How does a pair of helices hold on to a surface where greasy side chains lie among negative charges? That was the problem posed by this site on gamma-glutamylcyclotransferase from Methanolobus. Aromatic rings and leucines, many of them on loops, offered surface to bury, while the carboxylates around them needed water or a polar partner. The structures and outcomes that follow were all computed with a structural model, so they are plausible predictions that no measurement has checked.

The target had this sequence: MYVFVYGTLKKGFPSHELLENSEFICETRTQDEFAMVDLNLFPGVIKDKKISPIQGEIYDVDTNTLRQIDMYEGKWYSREEVELESGFTAQMYFLIEYPFDLKDIRIIDNGVWTEN

The starting binder, a miniprotein of 75 residues, had this one: LEKEKRFVKSSLEVATKLYIKLKTLEYKKKNGIPIDEGELIVVRHAFEVAVGRHLVNLILLEKAIKEYAKRNGLN

Backbone model:
């Protein structure tokens, strides 16, 4: 199953080891535009605001790895299938539970998470 | 088992950094020092997420310890 990661699971980022046994497919970005928000030490992507494509990486994960990522992301994120510019479709985690207005959070306008 | 240990260490570090930031903002507000109220709300939320992730990493570590003990005839 393909998973698209844009934050701390990316290569060179703190949680990447969750994907250590998963095949790297490519770097790409989302076909659609979303809002990447800065949660201080990690990002979230909010589906209902169009700011930019989201830059990230595709991995082919097994069922056990997918279960671990689902647990790691918790109730605040939910995954759904998205189309990527690479031509792949993949599961992507969206921030679905948050107590703030979008005016109160820093939006990462280029959709690229660079902090590790 | 070693990667689960590293995840626990990393998630604890993240949660701790957010806790310190959260408590610093709360202290400033309590003492009349101006703060960004939006930042306080965001940092509180990020801390909750980080704690949740840390707890999941502890569950995964416990499973890894049990599997290790079983394979090595411990306990």
């Amino acid at each position: 199953m393909y998973v698209f990661v844009y934050g701390t699971l990316k290569k060179g980022f703190p949680s990447h080891e969750l994907l250590e046994n998963s095949e790297f497919i490519c770097e790409t970005r989302t076909q659609d535009e979303f809002a990447m928000v800065d949660l201080n030490l990690f990002p979230g992507v909010i589906k209902d605001k169009k700011i930019s494509p989201i830059q990230g990486e595709i991995y082919d994960v097994d069922t056990n790895t997918l279960r671990q990522i689902d647990m790691y992301e918790g109730k605040w994120y939910s995954r759904e299938e998205v189309e990527l510019e690479s031509g792949f479709t993949a599961q992507m985690y969206f921030l679905i539970e948050y107590p703030f207005d979008l005016k109160d959070i820093r939006i990462i306008d280029n959709g690229v998470w660079t902090e590790n | 088992l070693e990667k689960e240990k590293r995840f626990v260490k990393s998630s604890l570090e993240v949660a701790t950094k957010l806790y310190i930031k959260l408590k610093t903002l709360e202290y400033k507000k309590k003492n009349g020092i101006p703060i960004d109220e939006g930042e306080l709300i965001v940092v509180r939320h990020a801390f909750e997420v980080a704690v949740g992730r840390h707890l999941v990493n502890l569950i995964l570590l416990e499973k890894a310890i049990k599997e290790y003990a079983k394979r090595n005839g411990l306990n």

On the binder's first helix, Lys3 and Arg6 formed salt bridges with the target's Glu20 and Glu17, and later turns lay along the target loop from Asn40 to Phe42. The second helix ran from the target's Phe100, past Trp76, to Met71. This design began as the current lead.

The first candidate put isoleucine in place of Ala50, on the second helix, and the prediction was essentially unchanged. Alanine had only grazed the target's Phe42, and the larger side chain did no more. Hydrogen bonds appeared from binder Lys21 to target Asn40 and from binder Arg53 to the backbone of target Tyr72, but the swap was not kept.

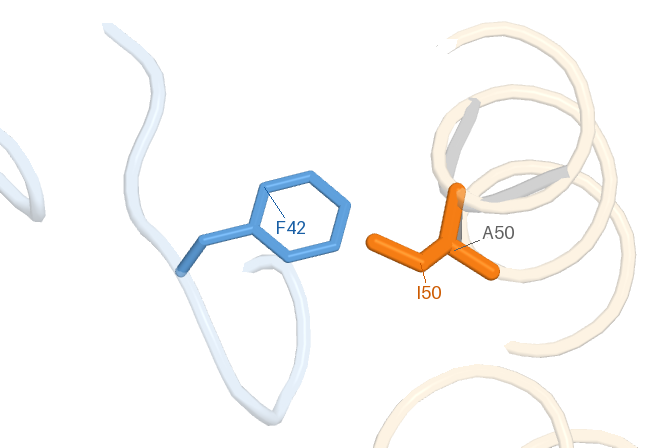
Isoleucine in place of Ala50 beside target Phe42, with the old side chain in gray, the new one in orange and the target in blue. The close-ups each come from a single predicted structure, whose polar contacts are dashed; the text goes by what most predictions agree on, which may be fewer bonds.

Next came proline in place of Arg6, glutamate in place of Val42 and lysine in place of Leu60, for a predicted loss. Arg6 had paired with target Glu17, Val42 had nestled against target Leu39, Phe100 and Ile105, and Leu60 had hardly reached target Met71. The candidate could not be placed reliably. A proline within a helix and a charge among nonpolar groups were both plausible causes.

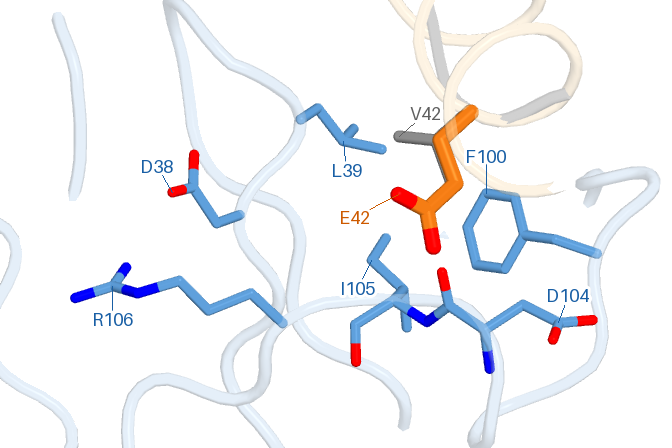
Glutamate in place of Val42, overlaid on the earlier pose, near target Leu39, Phe100, Asp104 and Ile105.

Leucine in place of Phe7, phenylalanine in place of the binder's Leu18 and aspartate in place of Arg53 also brought a predicted loss. The first two positions had touched the target's Glu17 and Leu18, and its Asn40 and Leu41, respectively. Arg53 had lain against target Phe42 and Tyr72 while pairing with Glu73. No dependable pose emerged, so repulsion between aspartate and that glutamate remained only a suspicion.

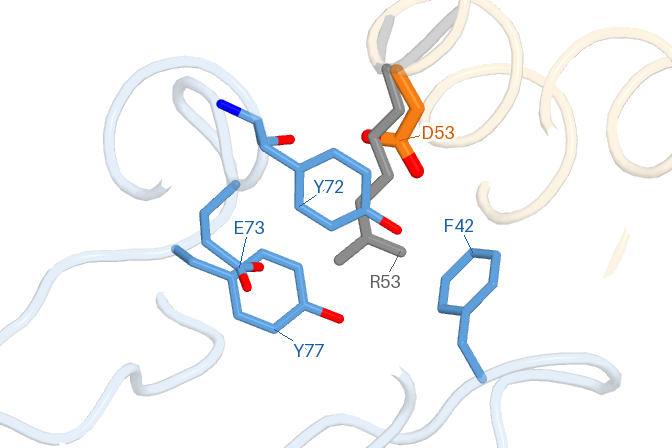
Aspartate in place of Arg53, overlaid on the earlier pose, with target Phe42, Tyr72, Glu73 and Tyr77.

Another candidate combined isoleucine in place of Val14, leucine in place of Ala46 and glutamate in place of Gly52. It gave a predicted loss. Val14 had met target Leu41 and Phe42, Ala46 had sat against target Leu39, and Gly52 had skimmed target Trp76. Every swap added bulk, which may have crowded the interface, but the modelled complex was too uncertain to show where.

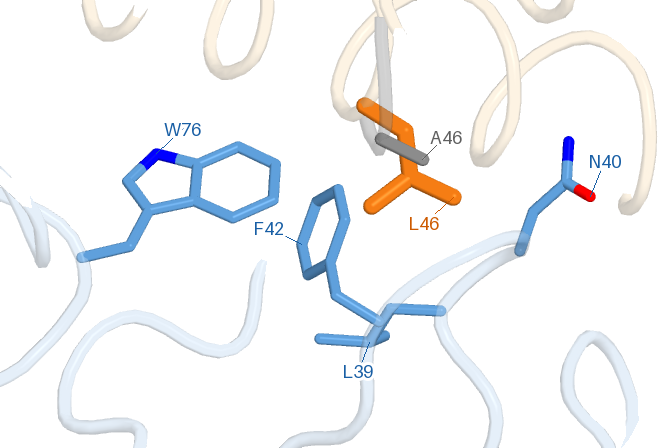
Leucine in place of Ala46, with target Leu39, Asn40, Phe42 and Trp76.

Glutamate in place of Lys21, alone, produced a predicted loss. The lysine had reached from the first helix to rest on target Asn40, and with glutamate the binder found no convincing position. Perhaps the shorter, negative side chain was a poor match for an already acidic surface.

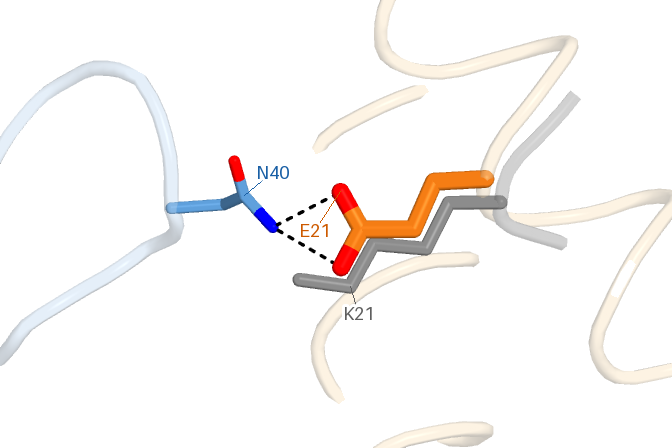
Glutamate in place of Lys21, next to target Asn40.

With serine in place of Val49, the result was a predicted loss. Valine, midway along the second helix, had touched the rings of target Phe42 and Trp76. The serine version had no trustworthy pose, but a small hydroxyl-bearing side chain would be expected to cover those rings less well and to cost more to remove from water.

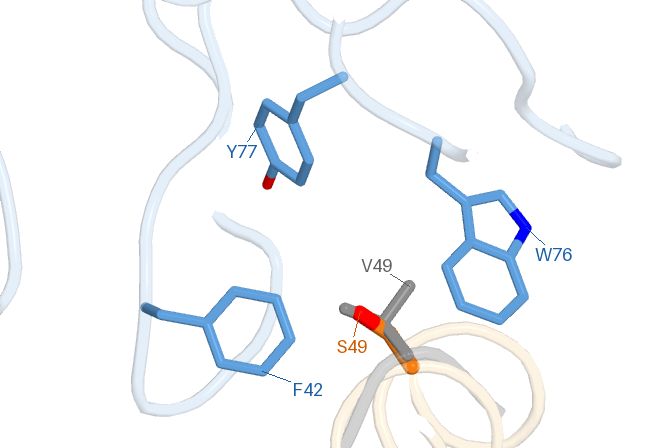
Serine in place of Val49, with target Phe42, Trp76 and Tyr77.

Phenylalanine in place of His45, still on the starting design, delivered a large predicted gain. Histidine had sat among the target's Trp76, Tyr98, Pro99 and Phe100, with a hydrogen bond to the backbone of Glu97. Phenylalanine gave up that bond, kept those neighbours and also reached target Leu39 and Leu95. This largely hydrophobic pocket apparently valued a nonpolar ring above the hydrogen bond. The candidate became the current lead.

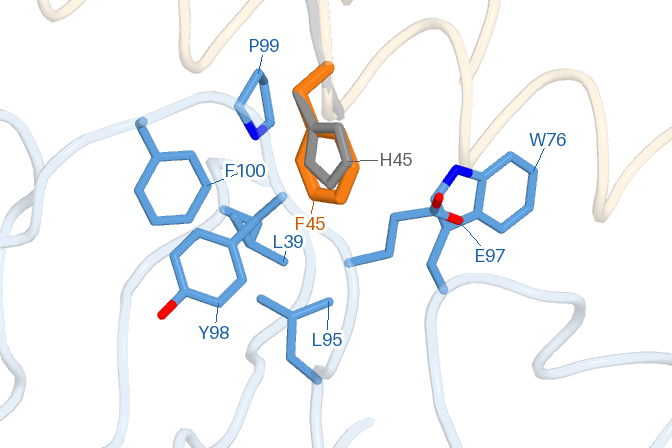
Phenylalanine in place of His45, among target Leu39, Trp76, Leu95 and Glu97 through Phe100.

Isoleucine in place of Val49 left the prediction about level. It touched the same target rings, Phe42 and Trp76. Taken with the serine result, this suggested that a branched hydrocarbon suited the position and that an extra carbon added little. Valine stayed.

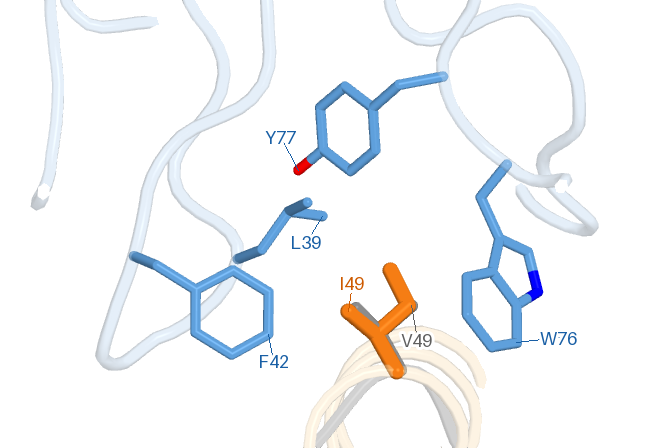
Isoleucine in place of Val49, with target Leu39, Phe42, Trp76 and Tyr77.

Farther along that helix, leucine in place of Val56 led to a predicted loss. Both side chains leaned on target Met71, and binder Lys3 picked up a contact with target Glu17. The contacts did not explain the result.

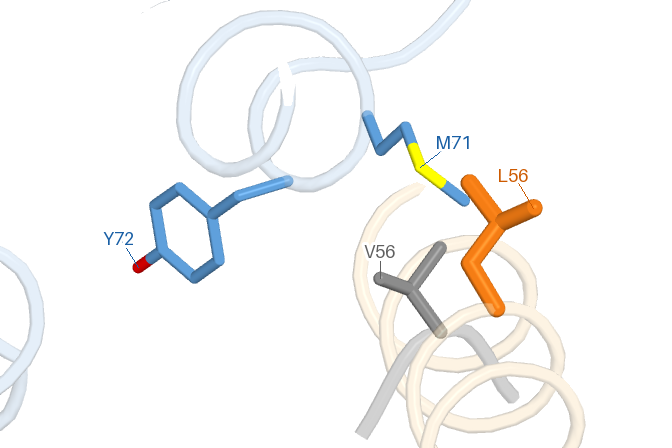
Leucine in place of Val56, beside target Met71 and Tyr72.

Lysine in place of Arg6, arginine in place of Phe45 and proline in place of Val49 together caused a large predicted loss. No reliable complex was obtained. Lysine could in principle have preserved the salt bridge to target Glu17. The likelier culprits were a charge aimed into the hydrophobic pocket and a helix-breaking proline opposite target Phe42 and Trp76, though their effects could not be separated.

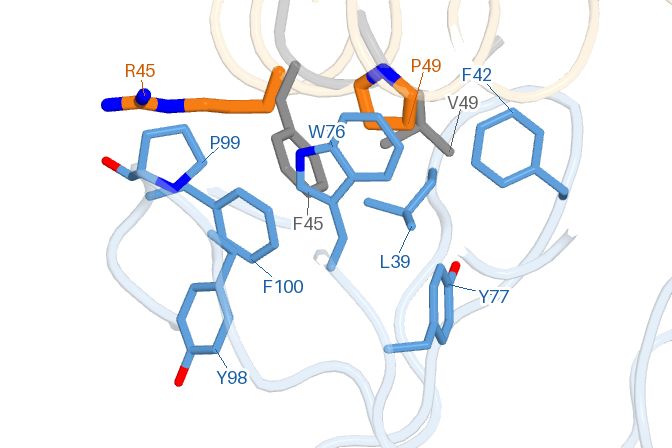
Arginine in place of Phe45 and proline in place of Val49, overlaid on the earlier pose, with target Leu39, Phe42, Trp76 and Phe100.

Leucine in place of Phe7, this time by itself, yielded a predicted gain. Like the ring in the current lead, it lay against the target's Ser15, Glu17 and Leu18. The differences arose elsewhere: binder Arg6 settled against target Glu17, binder Ser10 hydrogen-bonded to the backbone of target Pro14, and binder Ala46 met target Phe42. The smaller side chain may have let the helices seat more closely. The swap was carried forward, a reminder that a loss for a combination says little about each member.

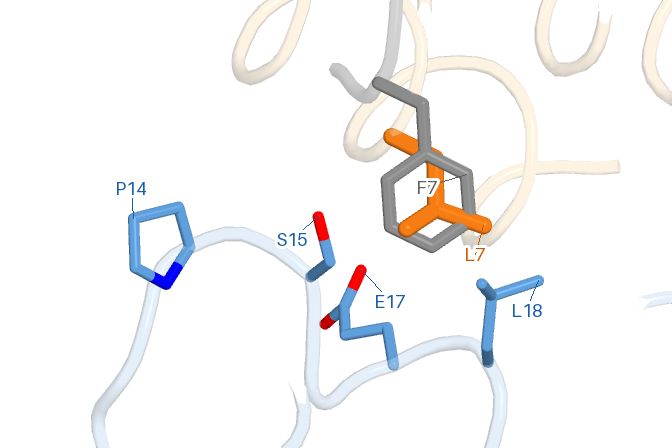
Leucine in place of Phe7, with target Pro14, Ser15, Glu17 and Leu18.

The next candidate carried tyrosine in place of Arg6, isoleucine in place of the binder's Leu18 and isoleucine in place of Ala46, and it showed a predicted loss. Arginine's salt bridges to target Glu17 and Glu20 vanished, and tyrosine found no lasting partner. Position 18 kept its neighbours, while position 46 held target Leu39 but traded Phe42 for Asn40 and Leu41. The whole binder shifted, loosening its Lys3 and Leu7 and bringing its Asp36 near the like charge of target Asp104. Either the lost charge pairing or the displacement could have mattered.

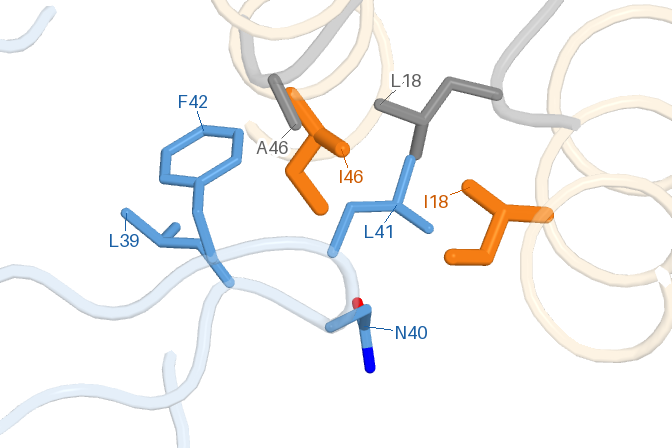
Isoleucines in place of the binder's Ala46 and Leu18, along target Leu39 through Phe42.

Histidine in place of Lys3, phenylalanine in place of the binder's Leu18 and leucine in place of Val56 came out as a large predicted loss. Yet histidine made hydrogen bonds to target Glu20 and the backbone of Glu17, and Leu56 stayed on target Met71 and Tyr72. Phe18 reached target Phe42 as binder Val14 lost touch with it. The swap at position 56 had already been unfavorable alone, but these contacts hardly accounted for so steep a drop.

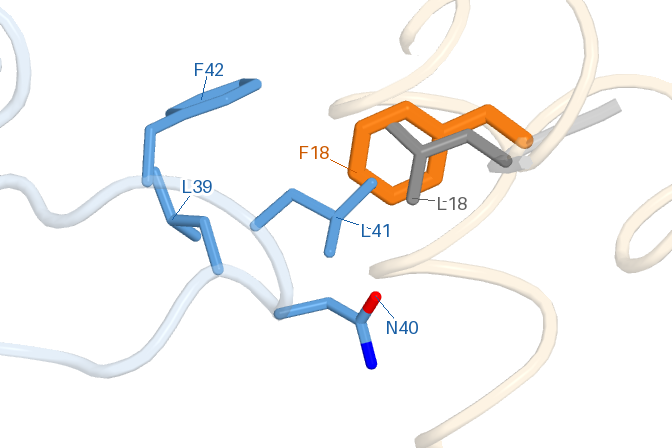
Phenylalanine in place of the binder's Leu18, with target Leu39, Asn40, Leu41 and Phe42.

Tyrosine in place of Val56, tryptophan in place of Asn57 and histidine in place of Leu60 amounted to a predicted loss. Locally, the interface grew. Tyr56 extended beyond target Met71 and Tyr72 to Leu18 and Gln68, Trp57 covered target Leu18 and Tyr72, and both Tyr56 and His60 hydrogen-bonded to target Gln68. On the first helix, however, Leu7 came away from target Ser15 and Leu18, and Arg6 no longer lay against target Glu17. The bulky rings may have won their contacts at that helix's expense.

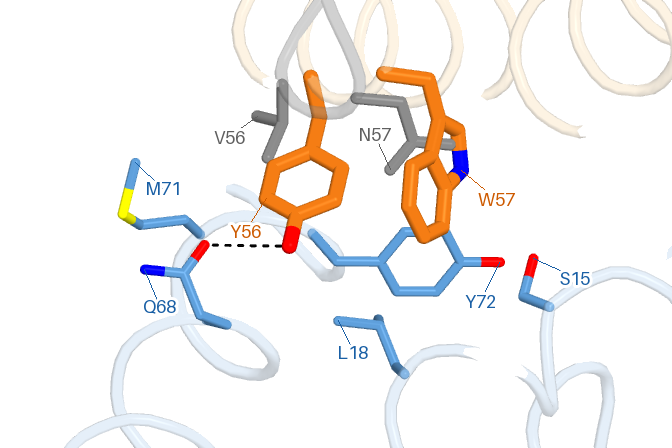
Tyrosine in place of Val56 and tryptophan in place of Asn57, with target Ser15, Leu18, Gln68, Met71 and Tyr72.

Isoleucine in place of Gly38, aspartate in place of Gly52 and methionine in place of Asn57 made for a predicted gain. Each original residue, all on the second helix, had scarcely reached the target. Now Ile38 touched target Asp104, Asp52 lay against target Trp76, and Met57 spanned target Leu18 and Tyr72. Binder Glu48 also met Trp76, and binder Arg53 hydrogen-bonded to the backbone of Tyr72. In exchange, binder Val14 left target Phe42, and binder Ile41 and Val42 left target Phe100. Filling gaps probably helped, although no single swap could be credited. All three passed into the current lead.

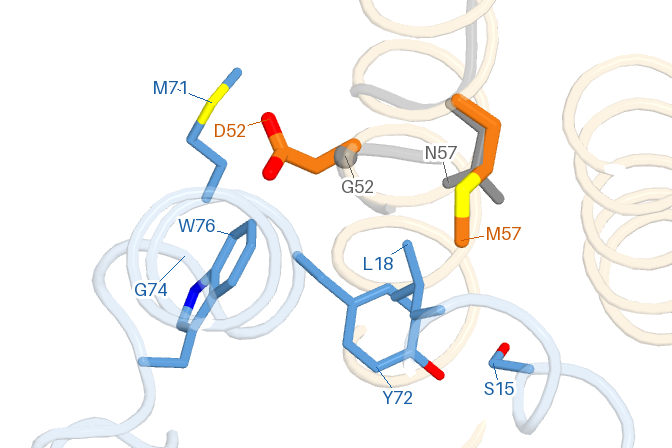
Methionine in place of Asn57 and aspartate in place of Gly52, with target Leu18, Met71, Tyr72 and Trp76.

Phenylalanine in place of Val56 then made no appreciable difference to the prediction. Valine had touched target Met71, and the ring added Gln68 and Tyr72. Since the smaller leucine had fared poorly in an earlier background, size alone could not explain this position. Valine was retained.

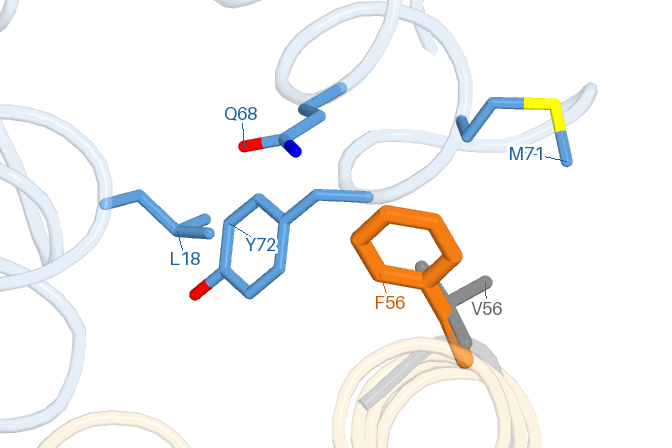
Phenylalanine in place of Val56, with target Leu18, Gln68, Met71 and Tyr72.

For phenylalanine in place of Arg53, the outcome was a large predicted loss. Arginine had lain along target Tyr72, hydrogen-bonded to its backbone and formed a salt bridge with target Glu73. The ring touched target Phe42 and Tyr72 but could supply neither polar interaction. As the earlier candidate with aspartate had hinted, this spot seemed to need a positive hydrogen-bond donor despite its aromatic surroundings.

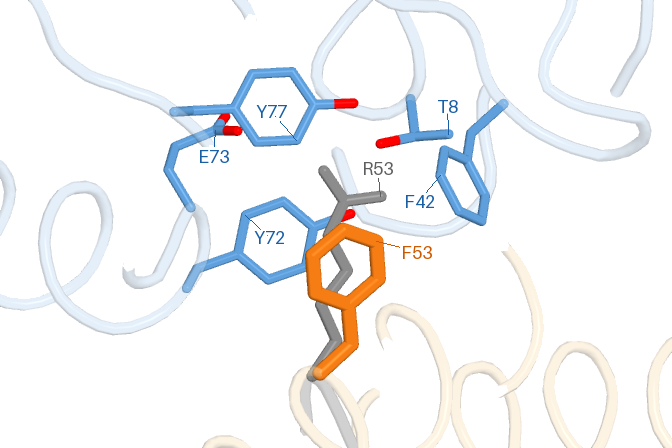
Phenylalanine in place of Arg53, with target Thr8, Phe42, Tyr72, Glu73 and Tyr77.

The best design of the series therefore had leucine in place of Phe7, isoleucine in place of Gly38, phenylalanine in place of His45, aspartate in place of Gly52 and methionine in place of Asn57. It represented a large predicted gain over the start, and its interface was modelled with confidence.

Its sequence was: LEKEKRLVKSSLEVATKLYIKLKTLEYKKKNGIPIDEIELIVVRFAFEVAVDRHLVMLILLEKAIKEYAKRNGLN

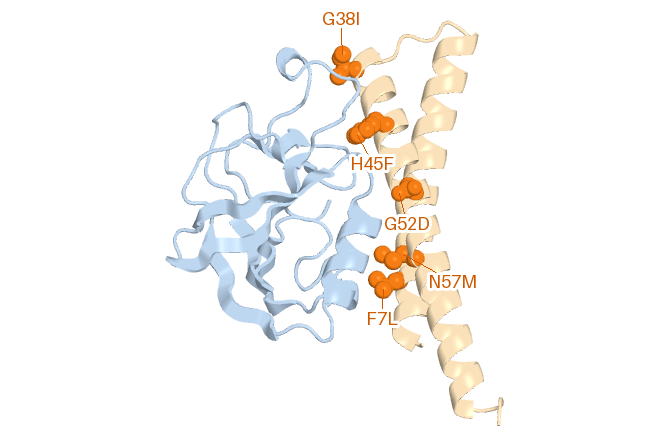
The whole final complex, with the target in pale blue, the binder in pale orange and the side chains that differ from the start as orange spheres.

So what did this target want from a binder? At the centre, the predictions favored nonpolar side chains: phenylalanine at binder position 45, in the pocket lined by target Leu39, Trp76, Leu95 and Phe100, and valine or isoleucine at 49, against target Phe42 and Trp76. On the first helix they preferred leucine to phenylalanine at 7. They also favored Ile38, Asp52 and Met57 as a set, where the second helix had previously fallen short of the surface.

Around that centre, the predictions favored keeping the binder's positive charges, most clearly Arg53 beside target Glu73 and Lys21 beside target Asn40, and probably Arg6 beside target Glu17, which was only ever changed in combination. They argued against serine at 49, leucine at 56, glutamate at 21 and phenylalanine at 53. Less directly, they argued against prolines in the helices, charges at 42 or 45, extra bulk at 46 and a cluster of large rings at 56, 57 and 60, where added contacts came at the price of those the first helix already made.